Interface edits in an antibody Fv against an Actinomycetes toxin

The starting design is an antibody Fv modelled against a group of strands and aspartate-rich loops on the toxin component of an Actinomycetes toxin-antitoxin system. All structures and outcomes here are computed, and none was measured in an experiment.

Target sequence: MGFLKSAWKHGFTREDIDHALNNPVTVHYFDGYVIVVGPSRSGHLIEVGVNDDDFVFHAMSAREKFLRRN

Starting design: VH: EVQLLESGGGLVQPGGSLRLSCAASGFSVEDASISWVRQAPGKGLEWVSSIDNVIRMTYYADSVKGRFTISRDNSKNTLYLQMNSLRAEDTAVYYCARPYRGPSDGRHSRDVWGQGTTVTVSS VL: QAVLTQPASLSASPGASASLTCTLRSGINVGSKRIYWYQQKPGSPPQYLLRYKSDSDKQQGSGVPSRFSGSKDASANAGILLISGLQSEDEADYYCMIKHGGGIVFGGGTKLTVL

The predicted pose of the binder on its target:
Amino acid sequence: MGFLKSAWKHGFTREDIDHALNNPVTVHYFDGYVIVVGPSRSGHLIEVGVNDDDFVFHAMSAREKFLRRN
Amino acid sequence: EVQLLESGGGLVQPGGSLRLSCAASGFSVEDASISWVRQAPGKGLEWVSSIDNVIRMTYYADSVKGRFTISRDNSKNTLYLQMNSLRAEDTAVYYCARPYRGPSDGRHSRDVWGQGTTVTVSS
Amino acid sequence: QAVLTQPASLSASPGASASLTCTLRSGINVGSKRIYWYQQKPGSPPQYLLRYKSDSDKQQGSGVPSRFSGSKDASANAGILLISGLQSEDEADYYCMIKHGGGIVFGGGTKLTVL
């Protein structure tokens, strides 16, 4: 599993990203990438972006558009 | 050094079952996204199923959903395709493949394909 | 409708160029997709050639000659494989591929004949 520099921008570790990818809550398919929402090791929901070249390019606290309301 | 080797193909009647195996060497199946791709005689490539190691999900072509199951056994470093309710249109050479690589592997970017195993579904 | 459409055959002379197209179905924008290209010779599995998303986001497969290159025609919604300086060994089937909906989709393939 490869990582672009942008994956680290918001301070989530490889282990947090791995935990989210192993425990997906929702998966969102776009043209050229996928967003996986799942928990970090502490249970905080994060969104993980994976491009069509199999790089993780994005990881941050999950935004409302990828979550159920409330 | 990096290889995939398919086995388990054969002749089967419609409605029958087969399990294909794909033994990997030179890399761990746990660390790679691996696909089954088939090719009917004289026809093009058709994707069948994948295990994605990044998103950690399995995916199936519509033509095989509900009939085929992809799985892996990490202790044997082997990928499987369980094929049930086989039909004449499933007749093909079945490849297991790592059909693309991202640049993050630190080595020459190159795909890995097995030699293929032949499945014939005929009365 | 097929997700990817390729012409069934194409012929070109040694030393000439061949332009192989891979047209995406309406509703899928070529600009957002990474187009992978594979070569297959009779009796052998396919072999990766290159991938192209943009001039700044592309990769040549290991050992693939620079006379193979990728591009896109946005107005035709198509990926393009250009093979310049054609040699007899370039006679093969050529497939495009994309990742789509979590899975993989291949085009129907183009048989290139070098006459």

Numbering is sequential along each chain and follows no antibody scheme. Heavy-chain CDR-H2 places Val54 against target Met1, Val50 and Asp54, Ile55 against target Val34, and Tyr59 against target Tyr29, while its Arg56 reaches a target helix at Asp18, Leu21 and Asn22. Heavy-chain Pro103 rests on target Phe55. Light-chain Lys33, Arg34, Arg51 and Lys99 form salt bridges with target Asp31, Asp52, Asp53 and Asp54, respectively.

In trial 1, heavy-chain A32G gives a poorer predicted binder than the start and is set aside. Ala32, in CDR-H1, has no stable target contact, and glycine only grazes target Asp54. Heavy-chain Ser33 gains a hydrogen bond to that aspartate, but heavy-chain Ile55 shifts from target Val34 to Val36 and heavy-chain Pro103 leaves target Phe55. The lost packing may outweigh the new bond.

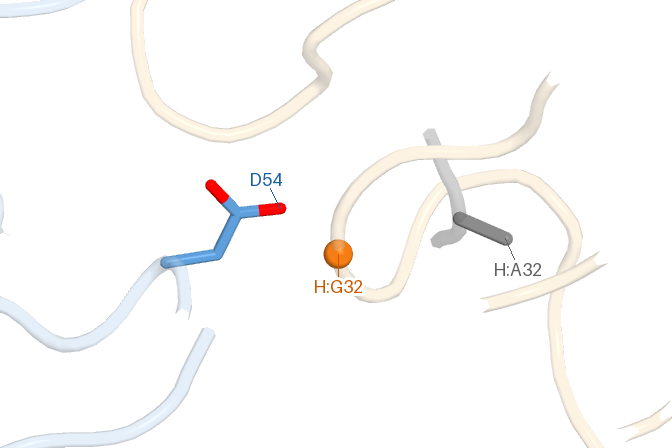
Heavy-chain A32G beside target Asp54, with the old side chain in gray, the new one in orange and the target in blue. Throughout, dashed lines are the polar contacts of just the one model drawn; the text goes by what most predictions agree on, which may be fewer bonds.

Trial 2, heavy-chain G102S + light-chain S32G, is superior by the score and becomes the best design so far. In CDR-H3, Gly102 only brushes target Asp53, whereas serine packs against target Asp54 and hydrogen bonds to it. The CDR-L1 edit gives up a hydrogen bond and packing with target Asp31, and light-chain Lys99 stops packing against target Asp52. A hydroxyl suits a carboxylate and could explain the gain, but neither edit is tested alone.

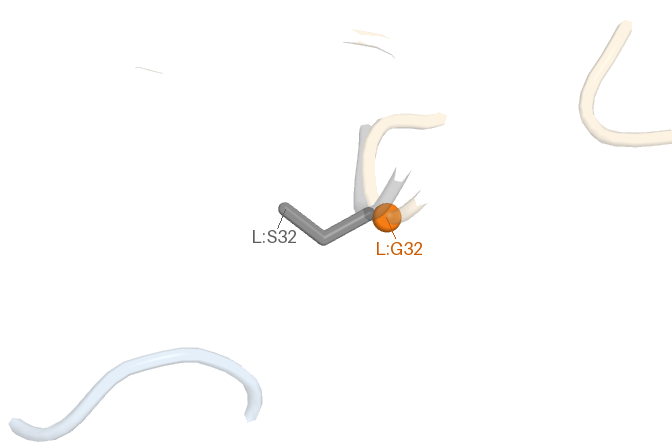
Light-chain S32G, with the old binder laid onto the new pose and no target residue near enough to draw.

Heavy-chain R56F, in trial 3, is predicted to destabilize the complex greatly and is dropped. Arg56 forms a salt bridge with target Asp18, hydrogen bonds to Asn22 and lies against Leu21 and Asn22. The variant cannot be placed reliably, so its contacts are unknown. A phenyl ring offers neither charge nor hydrogen-bond donors, which probably makes it a poor match for this partly polar helix.

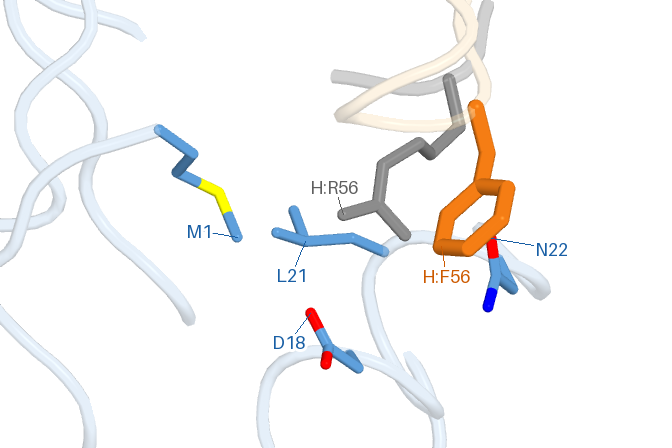
Heavy-chain R56F with target Met1, Asp18, Leu21 and Asn22.

For trial 4, heavy-chain I55L + R56V, the predicted effect is strongly negative, and neither edit is kept. Ile55's packing against target Val34 and Arg56's helix contacts give way to an uncertain binding mode. Valine is too short and nonpolar to replace arginine, and leucine branches differently from isoleucine, but their shares of the loss cannot be separated.

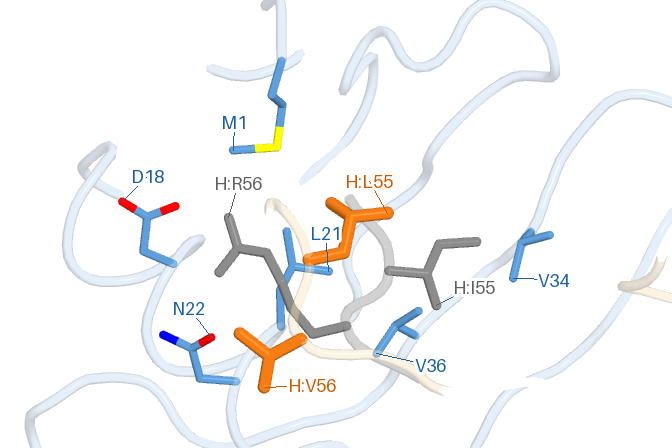
Heavy-chain I55L + R56V with target Met1, Asp18, Leu21, Asn22, Val34 and Val36.

Trial 5 introduces light-chain G102H, which is inferior by the score and is not retained. This CDR-L3 glycine scarcely reaches target Tyr29, and histidine packs against the ring. On the heavy chain, however, Met57 loses target Val27, Ser102 loses its hydrogen bond to target Asp54, and Pro103 loses target Asp53. The added bulk seems to buy a local contact by disturbing the fit elsewhere.

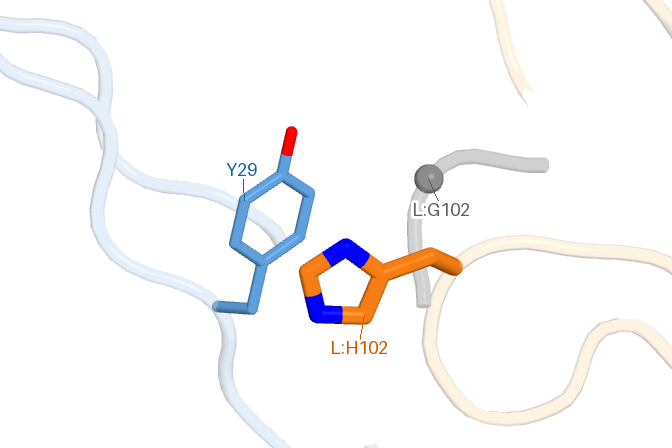
Light-chain G102H beside target Tyr29.

Heavy-chain I55F + light-chain R34N, in trial 6, makes a far poorer predicted binder, and both edits are discarded. Beforehand, Ile55 touches target Val34 and Arg34 forms a salt bridge with target Asp53; afterwards no dependable pose emerges. The ring may crowd the target's strands, the neutral asparagine may weaken attraction to the acidic loop, or both may apply.

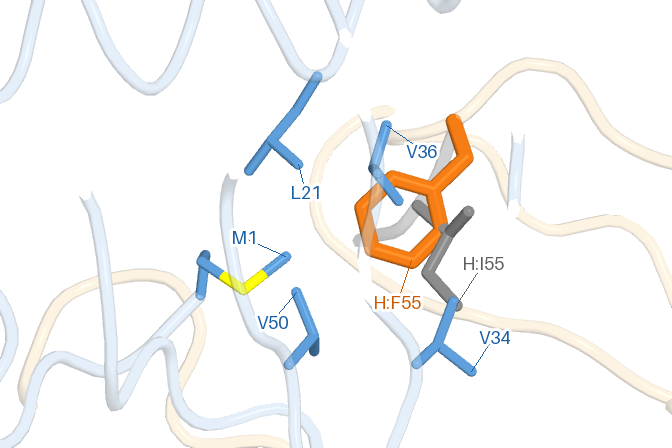
Heavy-chain I55F with target Met1, Leu21, Val34, Val36 and Val50.

In trial 7, heavy-chain R56Y is far inferior by the score and is left behind. Arginine's bonds to target Asp18 and Asn22 are exchanged for a side chain whose contacts cannot be modelled with confidence. Tyrosine can donate a hydrogen bond, unlike phenylalanine, but this apparently does not substitute for a positive charge on a flexible stem.

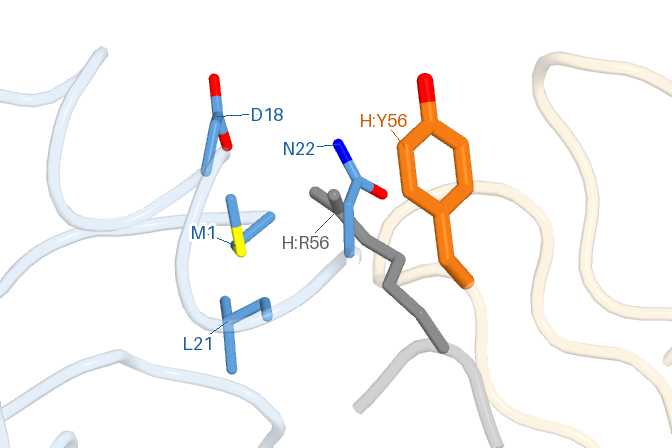
Heavy-chain R56Y with target Met1, Asp18, Leu21 and Asn22.

Trial 8, heavy-chain V54L + S104T, is predicted to destabilize the complex severely, so the best design so far stands. Val54 sits against target Met1, Val50 and Asp54, while Ser104 in CDR-H3 hydrogen bonds to the backbone of target Asp53 and touches Phe55. Each edit adds only one carbon, yet the variant has no reliable placement, suggesting that at least one site has little spare room.

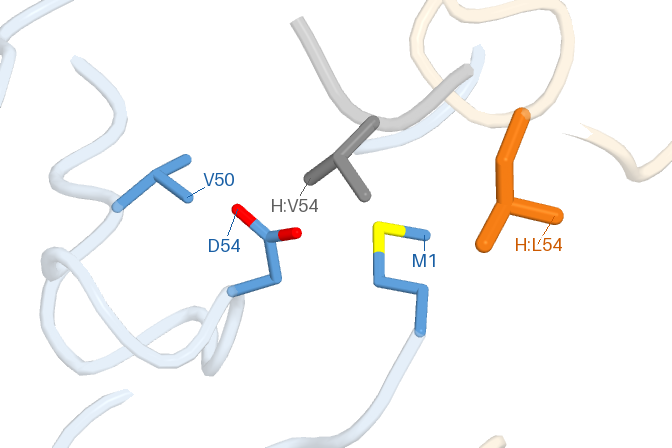
Heavy-chain V54L with target Met1, Val50 and Asp54.

With heavy-chain R56P in trial 9, the predicted effect is strongly negative, and arginine stays. No trustworthy pose is obtained. Proline cannot reproduce the salt bridge to target Asp18 or the hydrogen bond to Asn22, and it may also distort CDR-H2. Aromatic residues fare similarly, so loss of the arginine's chemistry is the simplest shared explanation.

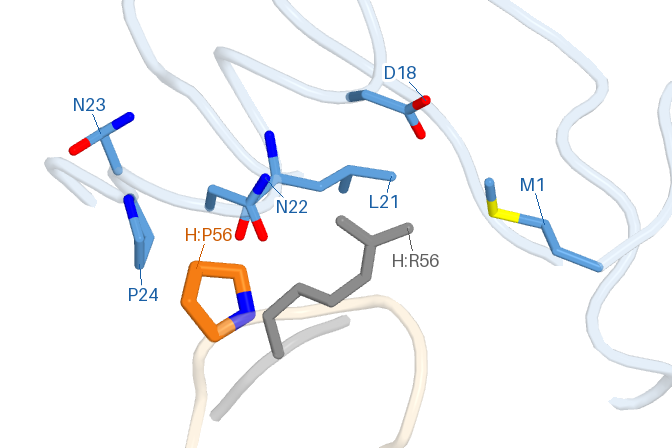
Heavy-chain R56P with target Met1, Asp18, Leu21, Asn22, Asn23 and Pro24.

Trial 10 applies heavy-chain A32G to the design from trial 2, giving a better predicted binder that becomes the best design so far. As before, alanine has no stable contact and glycine only skims target Asp54. Now heavy-chain Ile55 trades target Val34 for both Val36 and Val50, and heavy-chain Arg101 gains a salt bridge to target Asp54. Heavy-chain Ser102 loses its hydrogen bond to that aspartate, and heavy-chain Pro103 leaves target Asp53. Glycine probably lets the loops resettle, and the contrast with trial 1 shows that its value depends on the rest of the sequence.

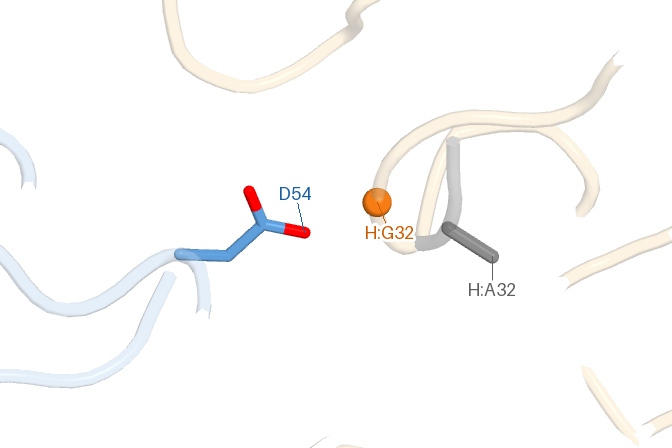
Heavy-chain A32G beside target Asp54, with the old binder laid onto the new pose.

Light-chain Y36F, in trial 11, is inferior by the score and is not carried forward. Tyr36 in CDR-L1 has no persistent target contact in the best design so far, and phenylalanine hardly meets target Asp52. Light-chain Gly32, Lys33 and Arg34 gain contacts, but heavy-chain Ser102 and Arg107 lose hydrogen bonds to target Asp53. The cost appears indirect, since contacts at the edited position do not explain it.

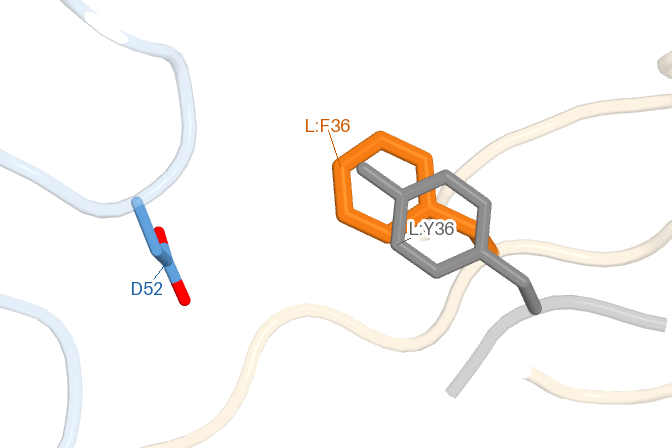
Light-chain Y36F beside target Asp52.

In trial 12, heavy-chain I55M yields a much poorer predicted binder and is dropped. Ile55 nestles against target Val36 and Val50, whereas the methionine variant has no well-defined pose. Both residues are hydrophobic, so this patch seems to favor a compact, branched shape over a longer, more flexible one.

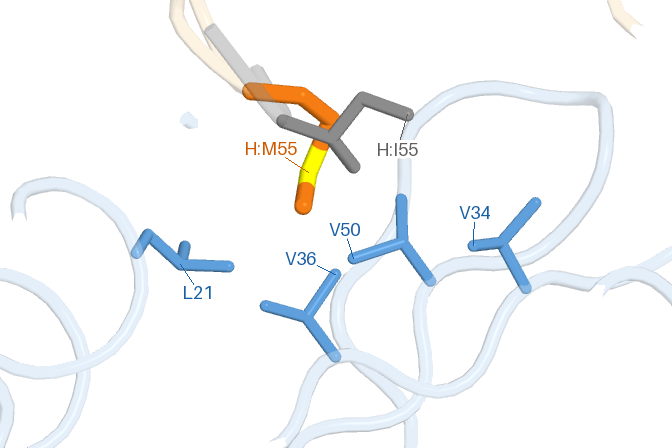
Heavy-chain I55M with target Leu21, Val34, Val36 and Val50.

Trial 13, heavy-chain R107S, is predicted to destabilize the complex and is not kept. Arg107 in CDR-H3 hydrogen bonds to the backbone of target Asp53 and Asp54 and packs against Asp54 and Phe55. Serine makes no lasting contact, and light-chain Lys53 also loses a salt bridge to target Asp52. Serine likely lacks the reach and charge that suit this acidic segment.

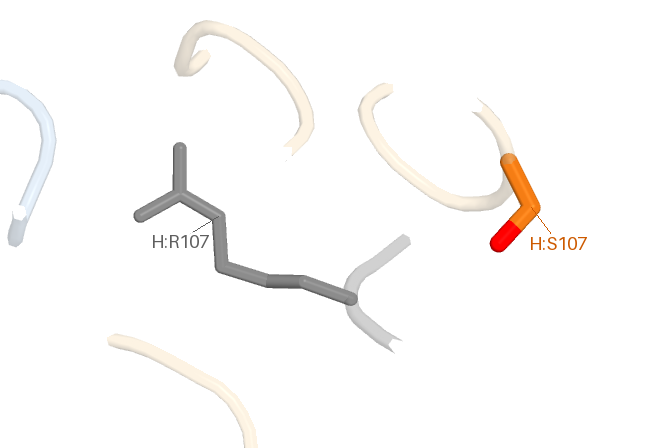
Heavy-chain R107S, with the old binder laid onto the new pose and no target residue near enough to draw.

For light-chain K33Y in trial 14, the predicted effect is positive, making this the best design so far. Lysine's salt bridge to target Asp31 is replaced by a tyrosine hydrogen bond, with packing against target Asp31 and Gly32. Light-chain Asn29 and Arg34 gain backbone hydrogen bonds to target Asp31 and Asp52, respectively, though light-chain Lys53 loses its salt bridge to the latter. A closer fit of CDR-L1 plausibly outweighs the lost charge pairs.

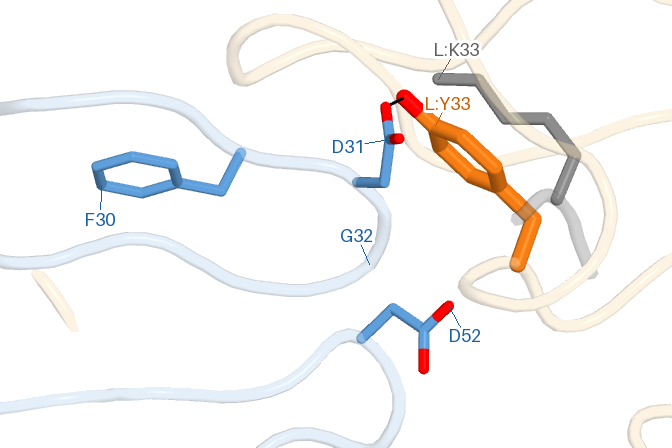
Light-chain K33Y with target Phe30, Asp31, Gly32 and Asp52.

Light-chain Y33R, in trial 15, is a poorer predicted binder, so tyrosine remains. Arginine packs against target Asp31 and restores a salt bridge in place of the hydrogen bond, but lacks the contact with target Gly32. With both lysine and arginine ranking below tyrosine, the ring's fit against this loop seems to matter more than charge.

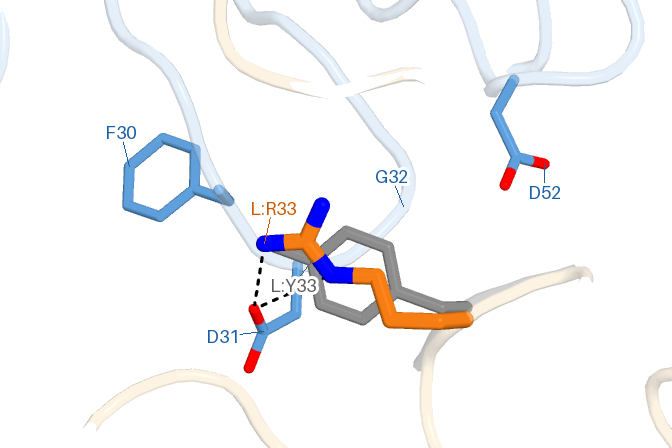
Light-chain Y33R with target Phe30, Asp31, Gly32 and Asp52.

The best design overall comes from trial 14 and carries heavy-chain A32G + G102S and light-chain S32G + K33Y. It is a far better predicted binder than the start, with a confidently modelled interface.

Final design: VH: EVQLLESGGGLVQPGGSLRLSCAASGFSVEDGSISWVRQAPGKGLEWVSSIDNVIRMTYYADSVKGRFTISRDNSKNTLYLQMNSLRAEDTAVYYCARPYRSPSDGRHSRDVWGQGTTVTVSS VL: QAVLTQPASLSASPGASASLTCTLRSGINVGGYRIYWYQQKPGSPPQYLLRYKSDSDKQQGSGVPSRFSGSKDASANAGILLISGLQSEDEADYYCMIKHGGGIVFGGGTKLTVL

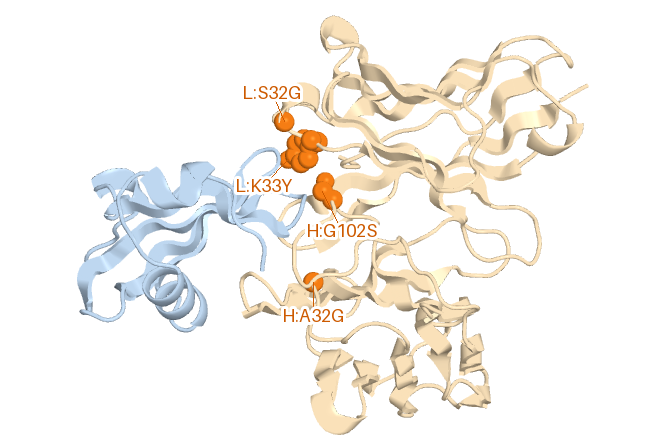
The final complex, with the target in pale blue, the binder in pale orange and the side chains that differ from the start as orange spheres.

Against this target, the predictions favor compact hydrophobic residues on the strands and positive or hydrogen-bonding groups around the aspartates. In heavy-chain CDR-H2, this means Val54 and Ile55 on the patch formed by target Met1, Val36 and Val50, and Arg56 at target Asp18 and Asn22. Heavy-chain Met57 and Tyr59, both untested, cover target Val27 and Tyr29. The target segment from Asp52 to Phe55 is met by long basic side chains (heavy-chain Arg101 and Arg107, light-chain Arg34, Arg51 and Lys99) and by the small heavy-chain Ser102 and Ser104. At target Asp31 and Gly32, light-chain Tyr33 is preferred to a basic residue, and heavy-chain Gly32 is favored only in the background of heavy-chain Ser102 and light-chain Gly32.

The predictions argue most strongly against replacing heavy-chain Arg56 or reshaping heavy-chain Ile55, and against enlarging heavy-chain Val54 and Ser104 together. They also disfavor shortening heavy-chain Arg107, adding bulk at light-chain Gly102 and removing the hydroxyl of light-chain Tyr36.